The target is a transcription factor zinc-finger domain-containing protein from Paenibacillus.

Target sequence: MEDKMDFICPVCGYDELKQPPYDEKGNESFDVCLCCGFEFGVDDMLFTFEAYRKEWLSNGAKWFFANIQSDNWSVDDQLKNIEKIKPMYTPYNRRKR

Starting nanobody, numbered sequentially along its chain: QVQLVESGGGLVQAGGSLRLSCVVSGSGFDSNVLGWYRQAPGKQRELVAAIITEHQILYVDSVKGRFTISKDNAKKTVYLQMNSLKPEDTADYFCNLKNRYNPDDQVWGQGTQVTVSS

The predicted pose of the binder on its target:
Amino acid sequence: MEDKMDFICPVCGYDELKQPPYDEKGNESFDVCLCCGFEFGVDDMLFTFEAYRKEWLSNGAKWFFANIQSDNWSVDDQLKNIEKIKPMYTPYNRRKR
Amino acid sequence: QVQLVESGGGLVQAGGSLRLSCVVSGSGFDSNVLGWYRQAPGKQRELVAAIITEHQILYVDSVKGRFTISKDNAKKTVYLQMNSLKPEDTADYFCNLKNRYNPDDQVWGQGTQVTVSS
Repeated sequence: MEDKMDFICPVCGYDELKQPPYDEKGNESFDVCLCCGFEFGVDDMLFTFEAYRKEWLSNGAKWFFANIQSDNWSVDDQLKNIEKIKPMYTPYNRRKR
Repeated sequence: QVQLVESGGGLVQAGGSLRLSCVVSGSGFDSNVLGWYRQAPGKQRELVAAIITEHQILYVDSVKGRFTISKDNAKKTVYLQMNSLKPEDTADYFCNLKNRYNPDDQVWGQGTQVTVSS
């Protein structure tokens, strides 16, 4: 069922994830985004998506697994994909209050 | 302070099998990404397979179904089982240990040669 879940990394906008970071029930995939290195179900216990993104950008937006980086890749273009993400199950990443 | 030592390469007929081993000494086996890469003469070093996490294993398309990456945590050893070998698999094979949060922080072994004869 592919309703509101996207194959887009909510941290960096990488749009070729092999599965959604969280399923429709909110279960974590435990996949690592090959671009930014965020592990869904682990790093979201420690960082918000926004905090991790800020740190990743400050370190030069380096690919975790650069072997798959395309020759014409643009971080600015990739970040635009974050706007496409519908509200999703991220209760573990967002702190109330 | 981390060292990677590959073994298990050699000469094999097409269709045959080999198992590569990479022993990791020092720290970081449990917390880093473990991978196998290969480099054929005149080509760039390319990924073959990687254990990203215990739940996320990556293979390049050319080896899917033929190669299996695995690890033994007690022996701090990573393996590459290579079946149905083809002449195109001929290359130096390198073990790699890569920091997930700082991917420029990585360590390579010295390599083990695999030659597949037709």

Every structure and outcome here is a computational prediction, not a measurement.

## Round 1: K98R

Problem: What does K98R, in the binder's CDR3, do to predicted binding?

Solution: Very little, so the starting design remains the current lead. Lys98 only grazes target Phe64 and Phe65. Arginine adds a hydrogen bond to the Phe64 backbone, with no evident benefit.

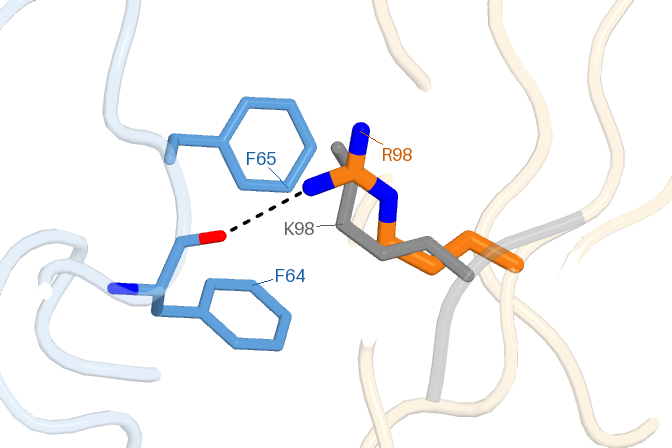
K98R beside target Phe64 and Phe65, with the old side chain gray, the new one orange and target residues blue. Throughout, dashed lines are the polar contacts of just the one model drawn; the description keeps to bonds found in a majority of the models.

## Round 2: R100V

Problem: Is predicted binding better after R100V in CDR3?

Solution: No, it is worse. Arg100 rests against target Val32, Glu39 and Phe64 and forms salt bridges with Glu39 and Asp43. The valine variant cannot be placed reliably, but a short, uncharged side chain probably forfeits much of this.

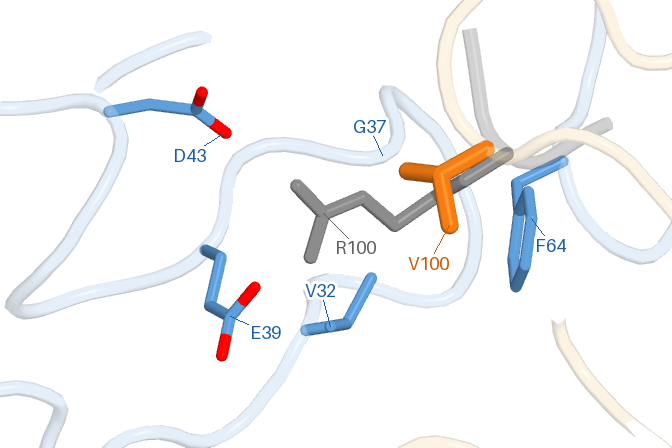
R100V with target Val32, Glu39, Asp43 and Phe64.

## Round 3: R100K

Problem: Does R100K leave modelled binding better or worse than the current lead's?

Solution: Neither, and arginine stays. Lysine keeps the contact with target Phe64 but loses Val32 and the salt bridges. The contacts do not explain why this costs so little.

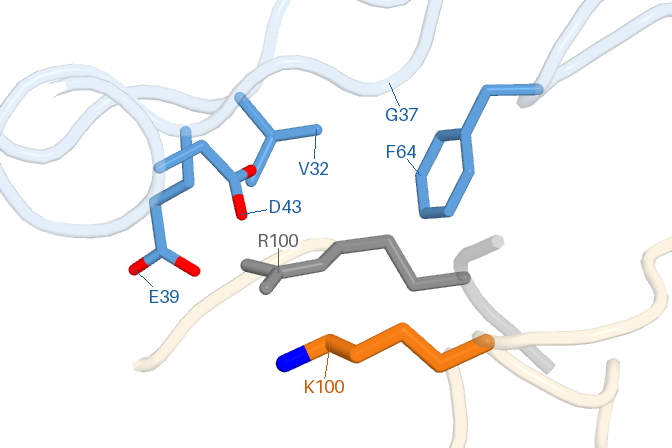
R100K with target Val32, Glu39, Asp43 and Phe64.

## Round 4: I52L

Problem: Is the CDR2 variant I52L expected to bind more tightly or more loosely?

Solution: About equally, so isoleucine stays. Leucine still meets target Val32 and Phe65 but gives up Phe64. Elsewhere, binder Arg45, Lys98 and Asp104 gain contacts with target Asn67, Phe64 and Lys62, respectively. A similarly sized hydrophobic residue seems acceptable here.

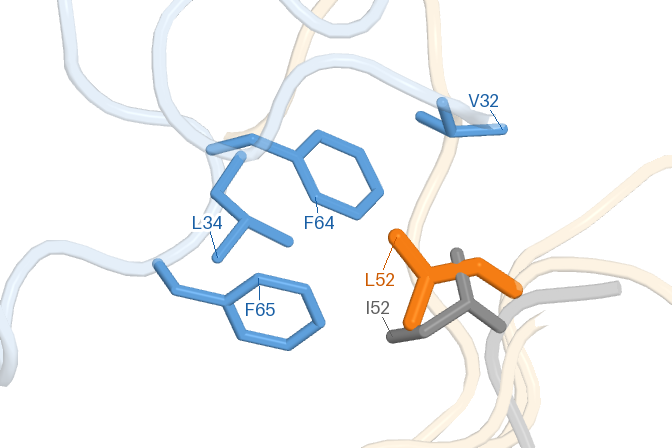
I52L with target Val32, Leu34, Phe64 and Phe65.

## Round 5: T53Y

Problem: How does T53Y in CDR2 affect computed binding?

Solution: It weakens. Thr53 brushes target Phe30, Val32 and Glu39. A tyrosine ring may be too large there, though the variant yields no dependable structure to confirm it.

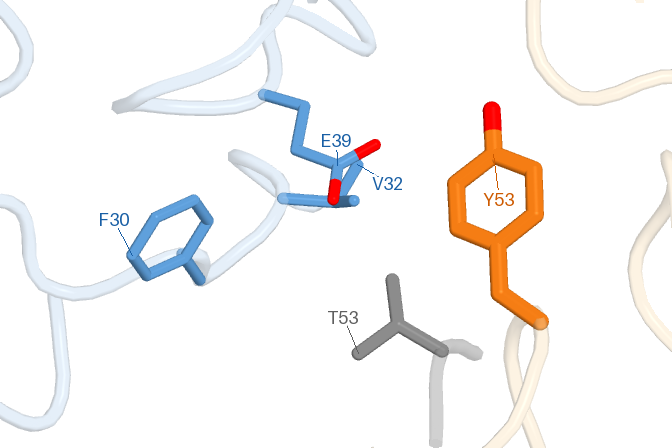
T53Y laid onto the earlier design's pose, with target Phe30, Val32 and Glu39.

## Round 6: Y101K

Problem: Does Y101K in CDR3 improve predicted binding?

Solution: No, it is about unchanged, and the mutation is dropped. Tyr101 lies against target Asp43 and Tyr52, hydrogen-bonding to the aspartate. Lysine instead forms a salt bridge with Asp43 and a hydrogen bond with Tyr52. Binder Arg100 loses its own Asp43 bridge and its packing against Glu39, so gains and losses may cancel.

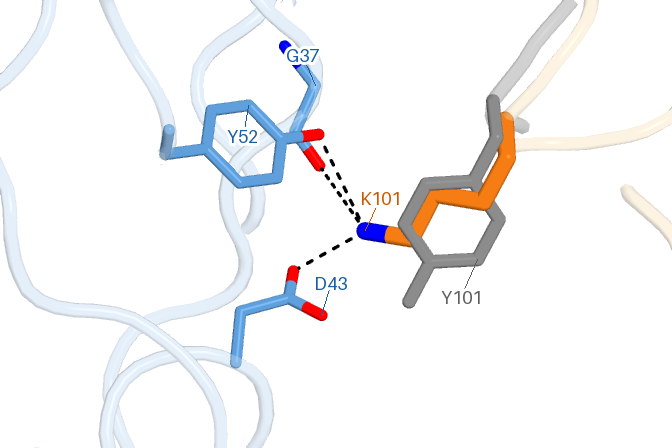
Y101K with target Gly37, Asp43 and Tyr52.

## Round 7: L58I

Problem: Is modelled binding better or worse with L58I in CDR2?

Solution: Better, and this variant becomes the current lead. Leu58 contacts target Phe65, whereas isoleucine reaches Leu34 as well. Branching nearer the backbone appears to fit this hydrophobic patch more fully, although binder Arg100 stops packing against target Glu39.

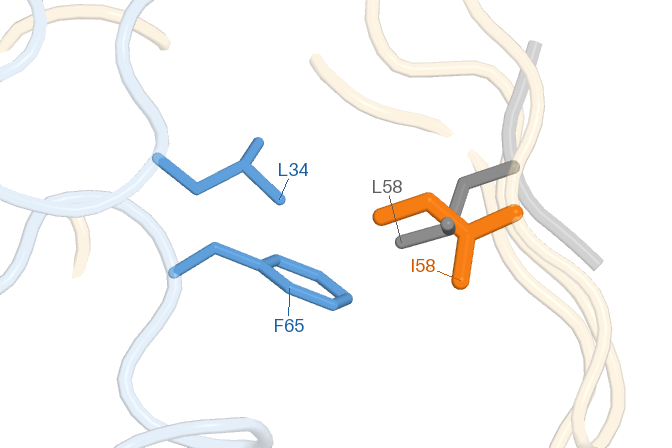
L58I with target Leu34 and Phe65.

## Round 8: K98D

Problem: Is the K98D variant predicted to bind more tightly or more loosely than the current lead?

Solution: More loosely. In the current lead, Lys98 leans on target Phe65, while aspartate makes no lasting contact. Binder Arg100 also loses its links to target Val32, Gly37 and Asp43. A short, charged side chain probably suits this aromatic surface poorly.

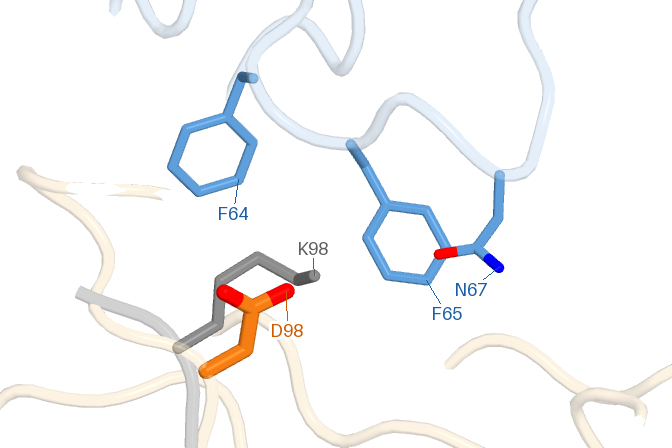
K98D with target Phe64, Phe65 and Asn67.

## Round 9: R100L

Problem: What consequence does R100L have for predicted binding?

Solution: It becomes far weaker, with no trustworthy bound arrangement. Arg100 now touches target Val32 and Phe64, hydrogen-bonds to the Gly37 backbone and pairs with Glu39 and Asp43. Leucine's side chain cannot make those polar interactions, suggesting that hydrophobicity alone is insufficient.

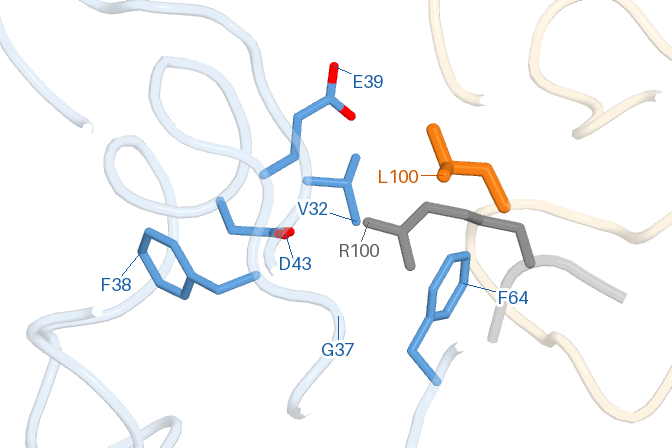
R100L with target Val32, Gly37, Glu39, Asp43 and Phe64.

## Round 10: V33W

Problem: Is computed binding better after V33W in CDR1?

Solution: No, it is worse. Val33 sits against target Phe64, where tryptophan is plausibly too bulky, although the variant's placement is uncertain.

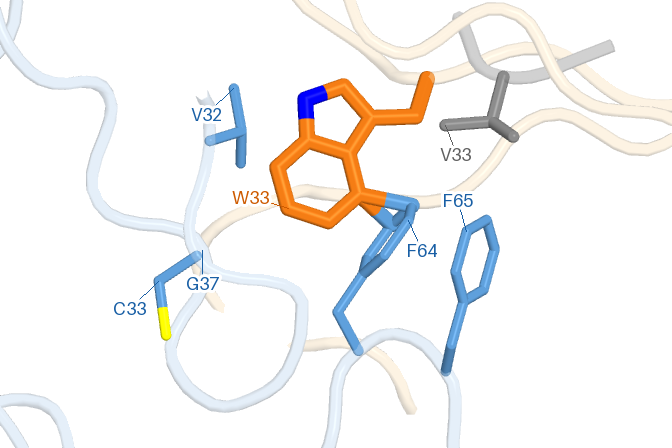
V33W with target Val32, Phe64 and Phe65.

## Round 11: R100K

Problem: With Ile58 now in the binder, does R100K make predicted binding better or worse?

Solution: Worse. Lysine retains the salt bridges to target Glu39 and Asp43 and the Phe64 contact, but misses Val32 and the Gly37 backbone. Arginine's broader guanidinium group may matter more now that it supplies that backbone hydrogen bond, which the starting design lacks.

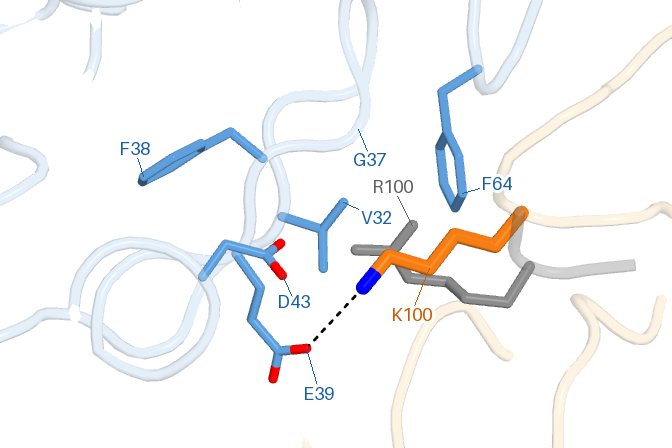
R100K with target Val32, Gly37, Glu39, Asp43 and Phe64.

## Round 12: R100A

Problem: Is the R100A variant expected to hold the target more tightly or more loosely?

Solution: More loosely, and its position on the target is unresolved. Alanine presumably lacks both arginine's reach toward target Val32 and Phe64 and its polar grip on Gly37, Glu39 and Asp43.

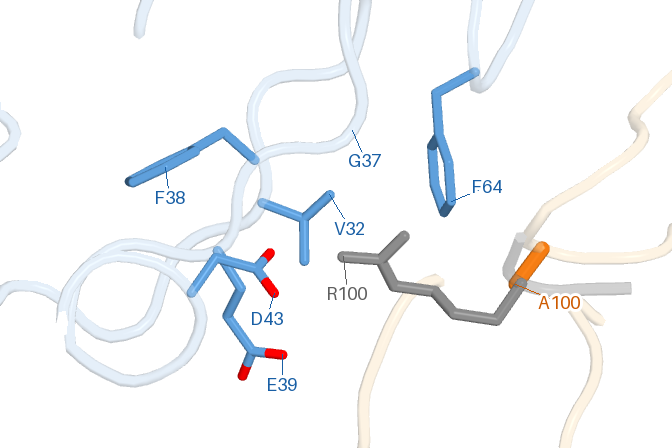
R100A with target Val32, Gly37, Glu39, Asp43 and Phe64.

## Round 13: I52N

Problem: What does I52N do to modelled binding?

Solution: It weakens it greatly. Ile52 nestles among target Val32, Leu34, Phe64 and Phe65. No reliable complex emerges with asparagine, whose polar amide is probably costly to bury among these nonpolar residues.

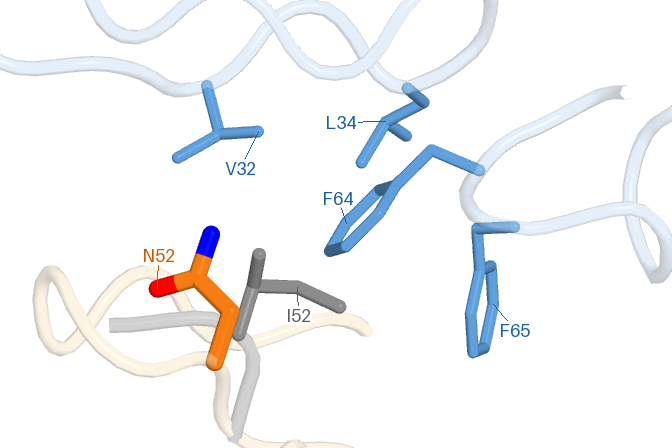
I52N laid onto the earlier design's pose, with target Val32, Leu34, Phe64 and Phe65.

## Round 14: K98M

Problem: Does predicted binding improve with K98M?

Solution: Yes, greatly, and K98M joins L58I in the current lead. Lys98 contacts target Phe65, while methionine lies against both Phe64 and Phe65. Its flexible, uncharged chain likely suits these rings better than lysine, arginine or aspartate does.

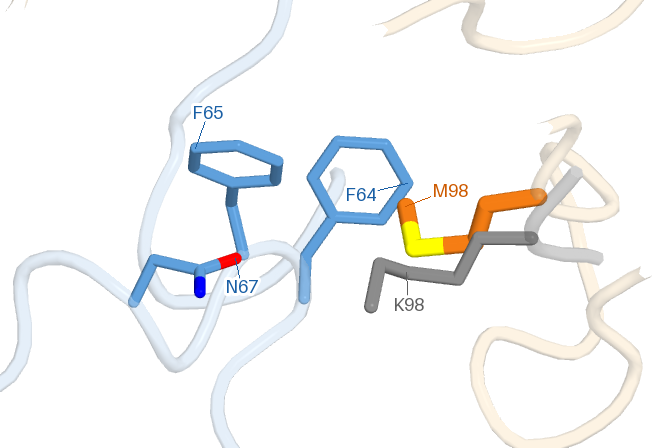
K98M with target Phe64, Phe65 and Asn67.

## Round 15: V33F

Problem: Does V33F leave computed binding better or worse?

Solution: Far worse. Val33 only skims target Phe64 and Phe65 in the current lead. Phenylalanine does press against Phe64, but binder Met98 loses that same ring and binder Arg100 loses target Val32. As with tryptophan, crowding is a likely cause.

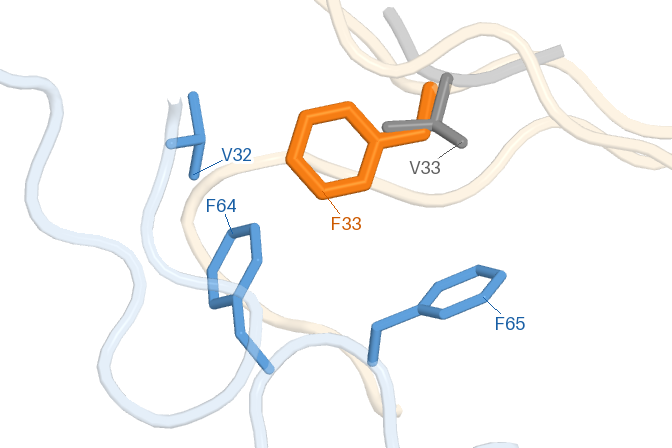
V33F with target Val32, Phe64 and Phe65.

## Round 16: I52Y

Problem: Is the I52Y variant predicted to bind more tightly or more loosely?

Solution: Much more loosely, with no convincing fit to the target. Ile52 here contacts target Val32, Leu34 and Phe65. A site that tolerates leucine may have no room for a large ring with a polar tip.

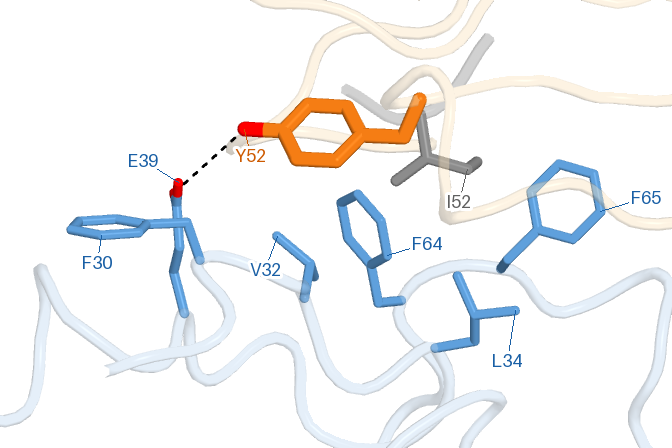
I52Y with target Val32, Leu34, Phe64 and Phe65.

## Round 17: N99F

Problem: What effect does N99F in CDR3 have on modelled binding?

Solution: Essentially none, so asparagine stays. Neither side chain engages the target consistently, which may explain the indifference, though binder Val33 regains its contact with target Phe64.

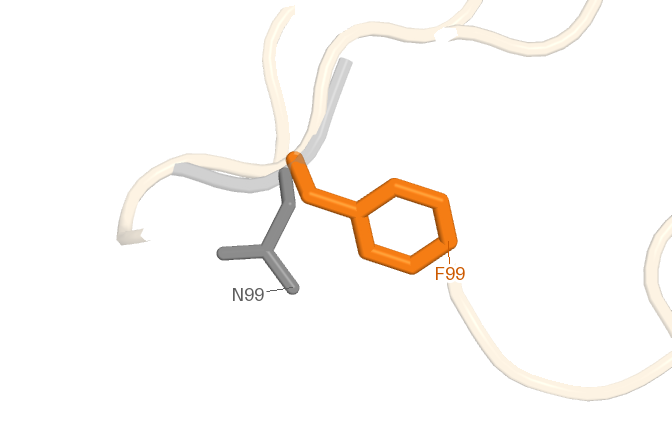
N99F, with no target residue near enough to be drawn.

## Round 18: H55R

Problem: Is predicted binding better after H55R in CDR2?

Solution: No, it is about the same, and histidine stays. His55 makes only glancing contact with target Asp31, and arginine finds no stable partner. A nearby opposite charge does not guarantee a salt bridge.

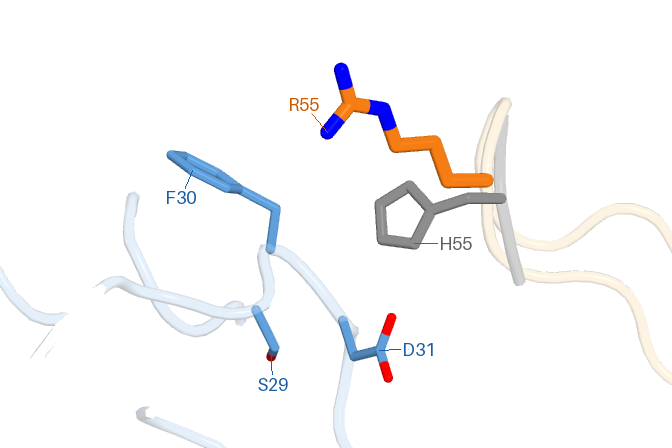
H55R with target Ser29, Phe30 and Asp31.

## Round 19: Y101R

Problem: Does Y101R leave predicted binding better or worse than the current lead's?

Solution: Better, and the mutation is kept. Tyr101 by now has no persistent target contact, whereas arginine forms a salt bridge with target Asp43. Lysine makes that bridge without benefit in round 6, perhaps because there it displaces existing contacts. The backgrounds differ, so the two are not directly compared.

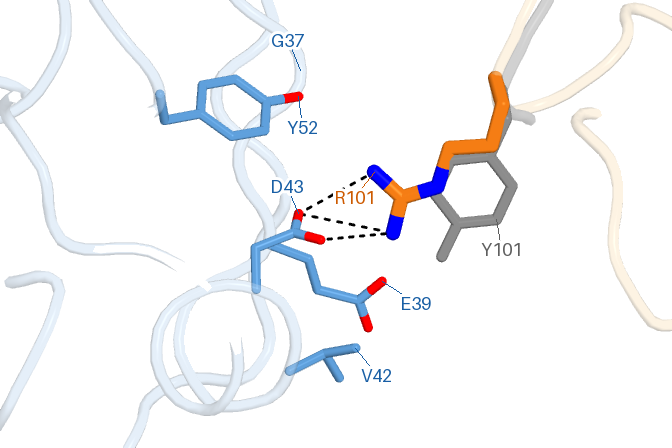
Y101R with target Glu39, Val42, Asp43 and Tyr52.

## The resulting design

The best design overall is L58I+K98M+Y101R, predicted to bind far better than the start, with a confidently modelled interface.

Final sequence: QVQLVESGGGLVQAGGSLRLSCVVSGSGFDSNVLGWYRQAPGKQRELVAAIITEHQIIYVDSVKGRFTISKDNAKKTVYLQMNSLKPEDTADYFCNLMNRRNPDDQVWGQGTQVTVSS

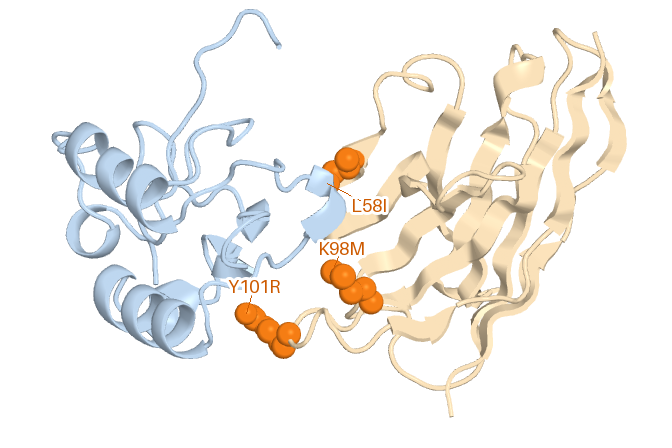
The final complex, with the target pale blue, the binder pale orange and the side chains of L58I+K98M+Y101R as orange spheres.

The predictions favor a binder that covers the target's hydrophobic Val32, Leu34, Phe64 and Phe65 with moderately sized nonpolar side chains: Val33, Ile52, Ile58 and Met98, with leucine tolerated at 52 in the starting design. Binder Leu47, Ala50 and Pro103 add packing, while Gln56 and Tyr37 hydrogen-bond to the target's Val32 backbone and Asn67, respectively, though no round tests these supporting positions.

For the target's acidic Glu39 and Asp43, the predictions favor long, positive side chains at binder positions 100 and 101. Arginine serves at both, and at 100 it also reaches the target's Gly37 backbone and hydrophobic patch.

On the binder, they argue against aromatic bulk at 33, 52 or 53, asparagine at 52, aspartate at 98 and aliphatic replacements for Arg100. The mutations tried at 55 and 99 offer no predicted gain.